Reading the interface of a minibinder for a Fusarium protein

The starting design is a 92-residue helical minibinder that rests three of its helices against a fungal N-terminal domain-containing protein from Fusarium. All structures and binding effects described here come from computation, not experiment.

Target sequence: MADPLSIASSVAGLVSLGLTLCGGLHNYFNAAKDRHRDIETASQNLNLLQSNILIIQSSTLKLGHRHALSANGVNQGLANCESQLNTLQQTLLDLTRAEGLSDTKGKLKRQKLIVRYPFDQKKLLQLQDQLSKANATLSNFVQNFHL

Starting binder: SPRLSRAEQAAQLDRFFEALGRFLENGDDDLEEAADEAEALIDISRRDPGFLAELRAIQARERARRGPRPIDESDPGDREFLYLNILLAVLN

Predicted complex (target, then binder):
């Protein structure tokens, strides 16, 4: 049975992951924004994602005081939100790590690619799709619990 | 060899930022110079743990001051922030 402290802890975990992720994505997009106009749409979606995370953060007490039936729905909704944020985090980690390129020259070449061509085209489309799905999930959570 | 002075560390940072700028604007011919200057900064960070911590503190303060606005490479301050972000990614 979920209790108010357990839900508050889950909300804190989700918010911590979400704000860390949004910070990383802002940094990534800021490195490439004036080179790639398509990044503007992704940046708008990121702003929406951050807004939804902040709404959830500000609603911690409201979410924590739900009745038992609603508490199960809150916990499942938080888990769904976290799953979407974890998917985004994995994509960001893939984009920002120099996998298989551990030497200084490799790291510099990866950074130039990020700055001039911040994603390969498949990863950019994947990131935009994942942002859209995360926003849909978090927005539905916000609406379903009238936050 | 002992730790470099703050003035010597700043000079090495300037050399790296100049080499990095050339590498970002040109082809891979400038990669070797940028890598050599980055290696010198890696050596500094190994010998002076406070060096890396200070760079991260500068990054955090500048990020807070700037907020979420895009980097404008025509602005020298924004360019330095971009180069610092790249350096910290390389030093990580």
């Amino acid at each position: 049975m979920a209790d108010p402290l357990s839900i508050a802890s889950s909300v804190a975990g989700l918010v911590s992951l979400g704000l860390t992720l949004c910070g990383g994505l802002h940094n990534y997009f800021n490195a490439a924004k004036d080179r790639h106009r398509d990044i503007e749409t992704a940046s708008q979606n990121l702003n929406l994602l951050q807004s939804n995370i902040l709404i959830i953060q500000s609603s911690t007490l409201k979410l924590g005081h739900r009745h038992a039936l609603s508490a199960n729905g809150v916990n499942q909704g938080l888990a769904n939100c976290e799953s979407q944020l974890n998917t985004l985090q994995q994509t960001l980690l893939d984009l920002t790590r120099a996998e298989g390129l551990s030497d200084t020259k490799g790291k510099l070449k990866r950074q130039k690619l990020i700055v001039r061509y911040p994603f390969d085209q498949k990863k950019l489309l994947q990131l935009q799709d994942q942002l859209s799905k995360a926003n849909a999930t978090l927005s539905n959570f916000v609406q379903n619990f009238h936050l | 060899s002992p730790r470099l002075s703050r003035a010597e560390q700043a000079a090495q940072l300037d050399r790296f930022f100049e080499a990095l700028g050339r590498f970002l604007e040109n082809g891979d011919d400038d990669l070797e110079e940028a890598a050599d200057e980055a290696e010198a900064l890696i050596d500094i960070s190994r010998r002076d743990p406070g060096f890396l911590a200070e760079l991260r503190a500068i990054q955090a303060r500048e990020r807070a001051r700037r907020g979420p606005r895009p980097i404008d490479e025509s602005d020298p301050g924004d360019r330095e922030f971009l180069y610092l972000n790249i350096l910290l990614a390389v030093l990580n």

The binder mostly grips a positively charged helical stretch of the target, from T104 to R116. Binder F16, F23, L31 and V90 gather around target L108, while binder E25, D28, E32 and E73 form salt bridges with lysines and arginines. Each mutant is compared with the baseline, the best design so far.

The first replacement is E39K, in binder helix 2, where the glutamate lies against target T104 and hydrogen-bonds to it. The mutant is predicted to bind much more weakly. No reliable pose emerges, but a lysine would lose the carboxylate and bring positive charge to a lysine-rich surface.

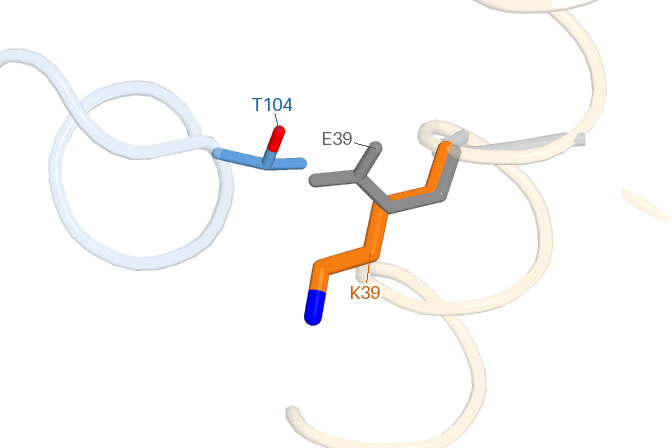
E39K near target T104, with the old side chain gray, the new one orange and target residues blue. Throughout, dashed lines are the polar contacts of just the one model drawn; the description keeps to bonds found in a majority of the models.

I86H changes a helix 4 isoleucine that nestles against target Q111 and V115. It is predicted to impair binding severely, leaving the binder's placement uncertain. A polar ring probably substitutes poorly for a branched hydrocarbon here.

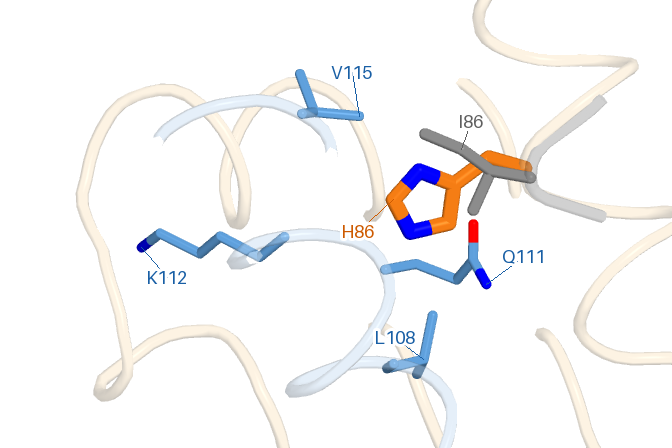
I86H with target L108, Q111, K112 and V115.

A35L enlarges a helix 2 alanine that touches target K105. The result is a poorer predicted binder, with no dependable pose. Perhaps the helix sits too close to the target to admit leucine.

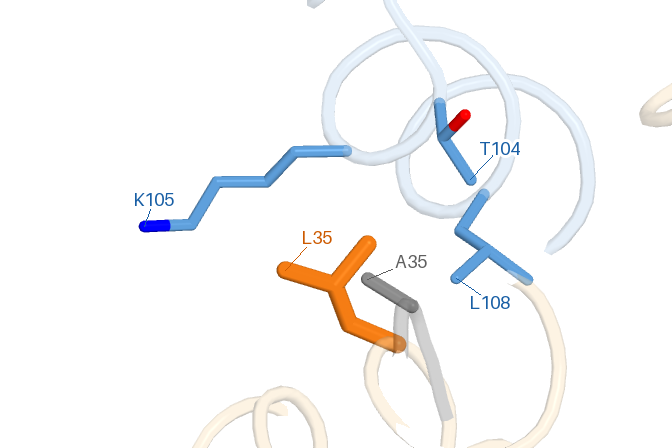
A35L with target T104, K105 and L108.

Binder E73, in a loop, forms salt bridges with target R35 and R116. With E73P, the design is predicted to bind worse. Its new contacts are unresolved, but proline cannot pair with arginine and may also constrain the loop.

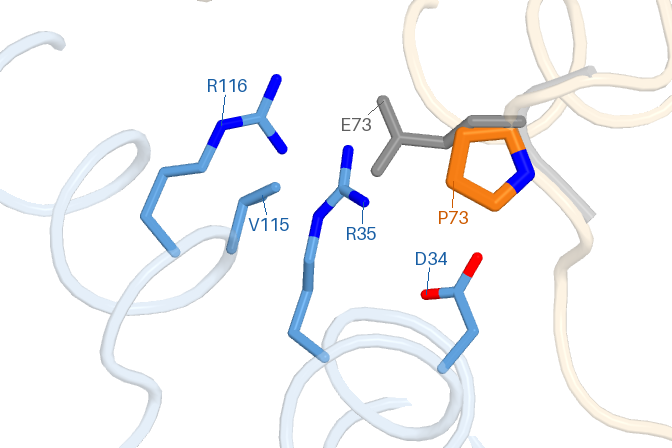
E73P with target D34, R35, V115 and R116.

P70I+L82I alters a loop proline with no lasting target contact and a helix 4 leucine that leans on target V115. The pair is predicted to weaken binding. No trustworthy pose results, and either a looser loop or altered helix packing could be responsible.

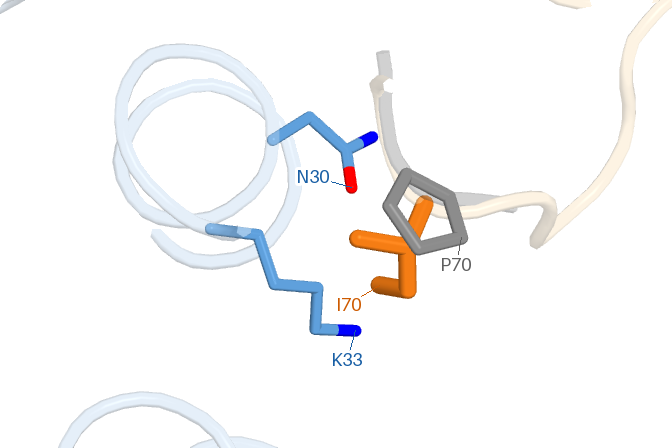
P70I with target N30 and K33.

A34S replaces a helix 2 alanine that only grazes target L108. Predicted binding is essentially unchanged, so the baseline stays. Serine also just brushes L108, suggesting a peripheral position. Elsewhere, binder I71 gains a backbone hydrogen bond with target D34, and binder F23 loses touch with target K109.

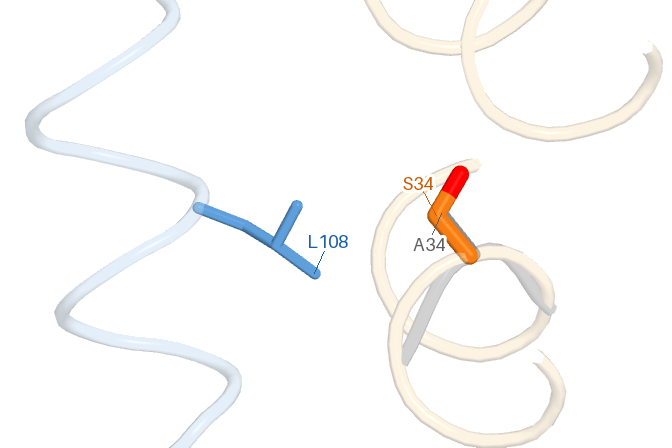
A34S beside target L108.

E39H+I86T changes both the binder's hydrogen-bonding partner for target T104 and its contact with target Q111 and V115. This mutant is predicted to bind far worse and has no settled pose. Lost charge and lost hydrophobic surface are both plausible causes.

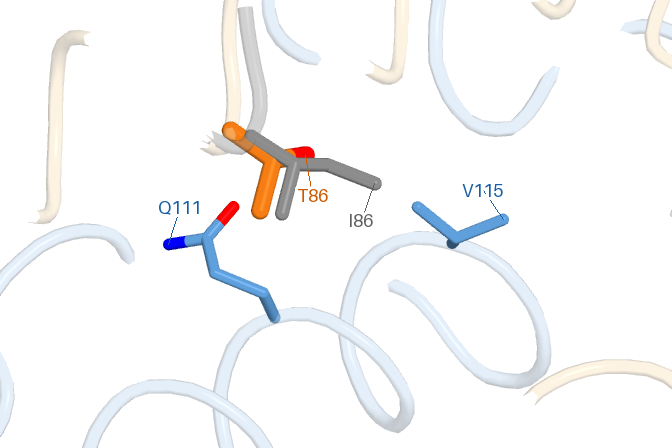
I86T with target Q111 and V115.

E39L puts leucine in place of the glutamate at target T104. It is predicted to impair binding, and the pose is again uncertain. Leucine cannot hydrogen-bond through its side chain, so together with E39K this suggests that the acidic group matters.

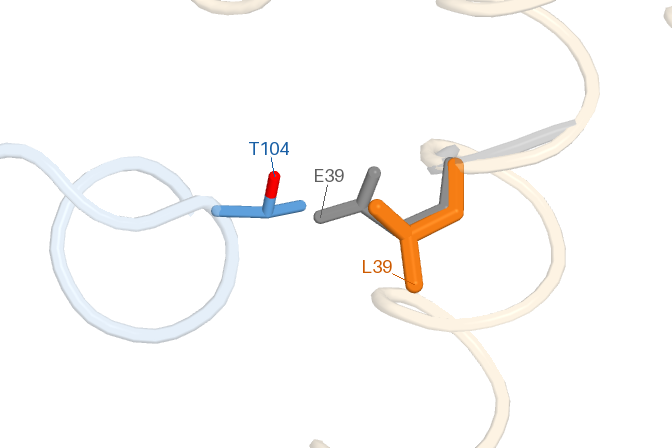
E39L beside target T104.

R63Y+P68A changes a helix 3 arginine and a proline in the following loop, neither in steady contact with the target. The mutant is predicted to bind more tightly and becomes the baseline. The pose shifts. Binder Y63 packs against target C22 and Q50 and hydrogen-bonds to the backbone of C22 and G23. Binder A68 meets target S43, and its backbone bonds to target N47.

More of helix 3 engages too: binder R56 hydrogen-bonds to target S16 and T20, and binder Q59 to the backbone of target L19. Binder D28, E73 and L82 give up contacts with target K109, R35 and V115, respectively. Engaging this second patch probably outweighs those losses, though neither replacement can be credited alone.

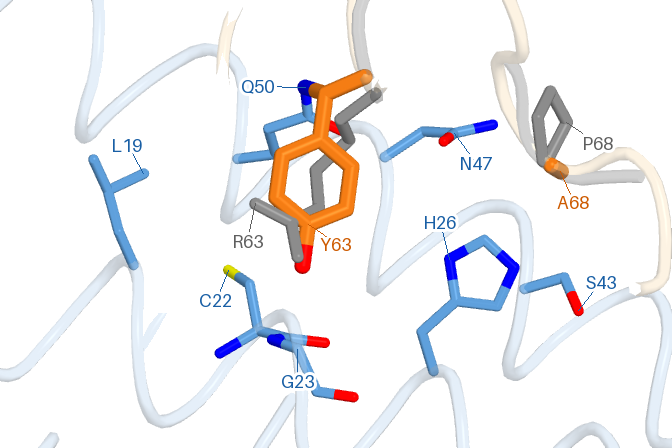
R63Y+P68A with target L19, C22, G23, H26, S43, N47 and Q50.

A35L+Q59R alters the alanine against target K105 and the glutamine bonded to the backbone of target L19. It yields a much poorer predicted binder that cannot be placed reliably. A35L was already unfavorable on the earlier baseline, so the part played by Q59R is unclear.

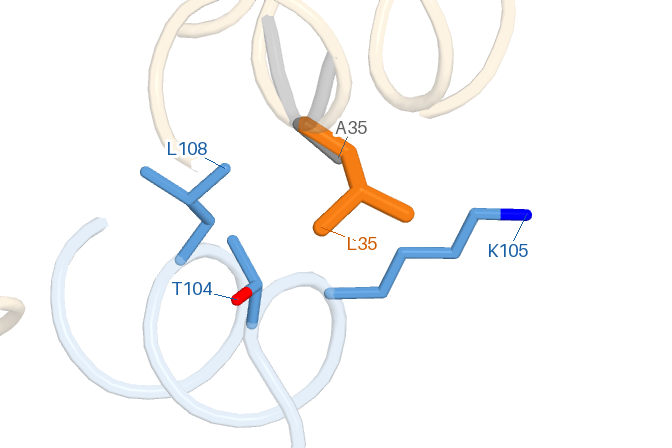
A35L with target T104, K105 and L108.

Y63W enlarges the ring that lies against target C22 and Q50 and bonds to the C22 and G23 backbone. This replacement is predicted to strengthen binding and is carried forward. Tryptophan gives up those backbone bonds but packs against target C22, H26, L46 and Q50 and hydrogen-bonds to N47. Its broader ring likely fills the space between two target helices more completely.

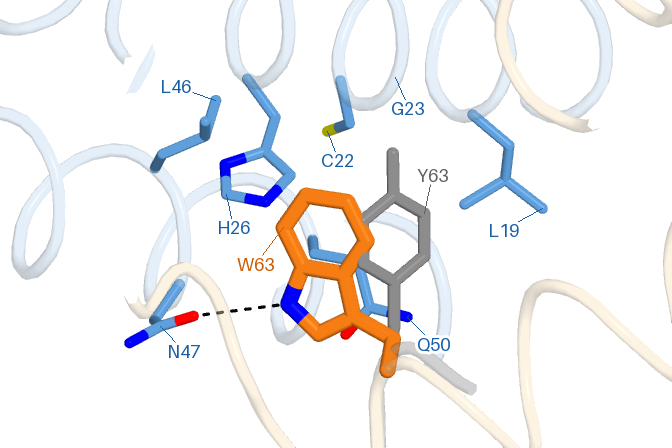
Y63W with target L19, C22, G23, H26, L46, N47 and Q50.

A68S adds a hydroxyl to the loop alanine, which now touches target S43 and L46 and makes backbone hydrogen bonds to S43 and N47. The mutant is predicted to bind far more weakly. Serine keeps only the packing against S43, and neighboring binder R69 loses its backbone bond to target H26. The hydroxyl may fit poorly in this snug spot and displace the loop.

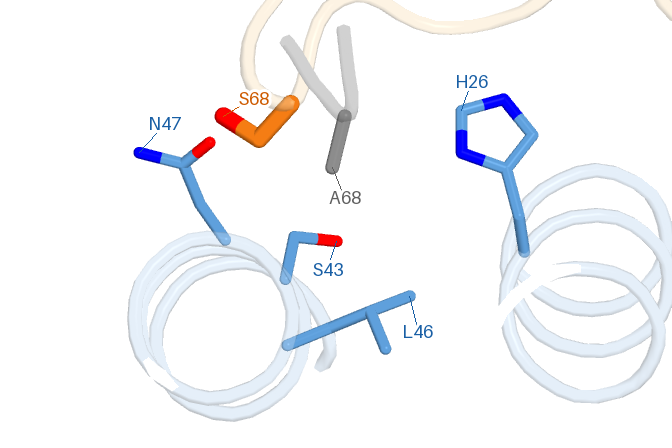
A68S with target H26, S43, L46 and N47.

E32A+N85T replaces the helix 2 glutamate paired with target K105 and a helix 4 asparagine that touches target G23 and hydrogen-bonds to N27. Together they are predicted to weaken binding greatly. With no clear pose, the cause could be the missing salt bridge, a disturbed hydrogen bond, or both.

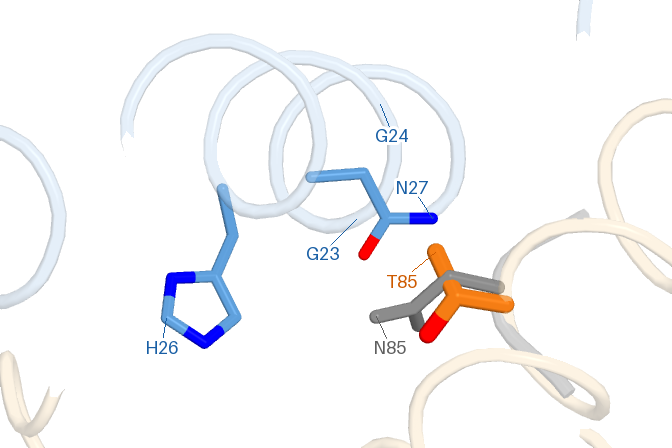
N85T with target G23, G24, H26 and N27.

G27D+W63R changes a loop glycine that skims target K112 and the tryptophan set among target C22, H26, L46 and Q50. The design is predicted to bind much worse. Binder D27 still hardly reaches K112, while in a shifted pose binder R63 pairs with target D34 but lies near the like charge of target K33. Binder R56, Q59 and A68 each lose a hydrogen bond, despite gains at binder D28 and L82. Losing the aromatic anchor is a likely cause, although G27D may contribute.

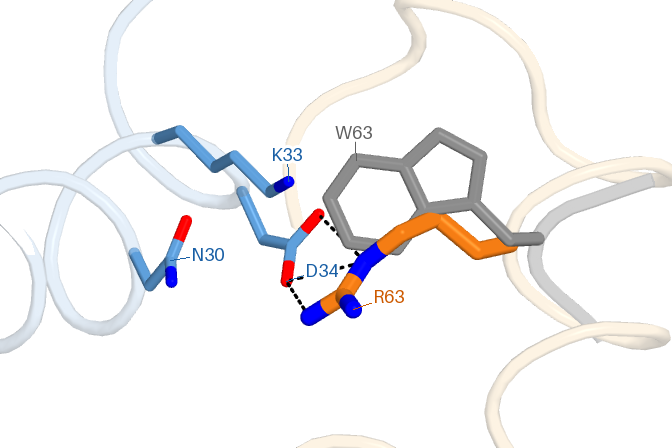
W63R with target N30, K33 and D34.

G67A+A68G swaps two loop residues: a glycine in faint contact with target H26 and N47, and the alanine held against target S43, L46 and N47. The swap is predicted to impair binding heavily. Both new residues merely graze N47, and binder Q59 and R69 lose hydrogen bonds. The loop may need flexibility at 67, a methyl group at 68, or both.

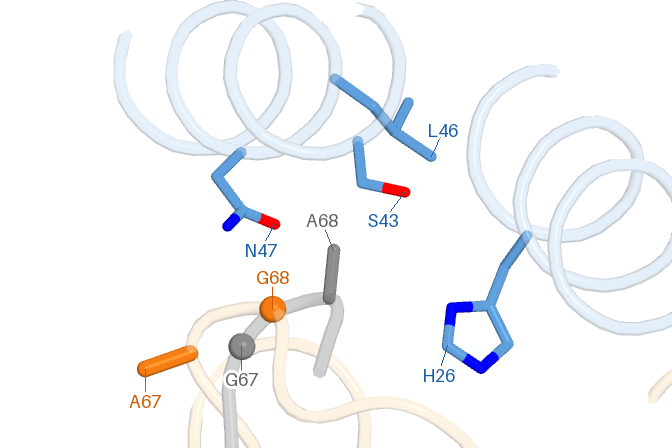
G67A+A68G with target H26, S43, L46 and N47.

L31Y+P70Y replaces a helix 2 leucine lying against target K105, L108 and K109, and the loop proline that now touches target K33. This is a far poorer predicted binder, without a credible pose. Crowding by either ring is possible, but the two effects cannot be separated.

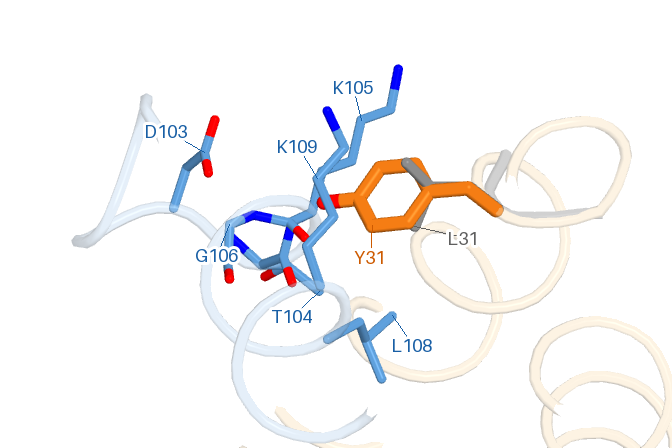
L31Y with target D103 through G106, L108 and K109.

The best design overall carries R63W+P68A and is predicted to bind far more tightly than the start, with a confidently modelled interface.

Final binder: SPRLSRAEQAAQLDRFFEALGRFLENGDDDLEEAADEAEALIDISRRDPGFLAELRAIQAREWARRGARPIDESDPGDREFLYLNILLAVLN

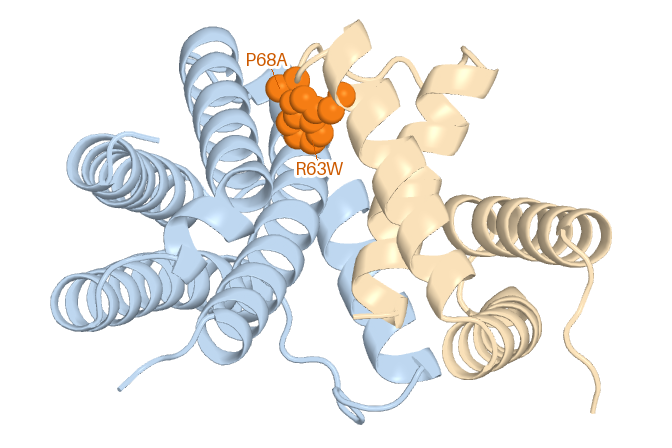
The final complex, with the target pale blue, the binder pale orange and side chains that differ from the start as orange spheres.

The predictions favor a binder that holds two patches of this target at once. Along target T104 to R116, they favor hydrophobic packing edged with acidic groups. Single replacements support keeping glutamate at binder 39 and 73, isoleucine at 86 and a small residue at 35. Binder F16, F23, L31 and V90 cover target L108, and binder E25 and E32 supply salt bridges, though none was tested alone.

On the second patch, around target C22, H26 and S43 to Q50, they favor a large aromatic at binder 63, tryptophan over tyrosine, and alanine at 68 with its backbone close enough to hydrogen-bond. Polar binder residues R56, Q59 and N85 add hydrogen bonds nearby. The changes they disfavor are removing the charge at 39 or 73, adding bulk at 35, putting a polar ring at 86 or a hydroxyl at 68, and probably giving up the aromatic at 63.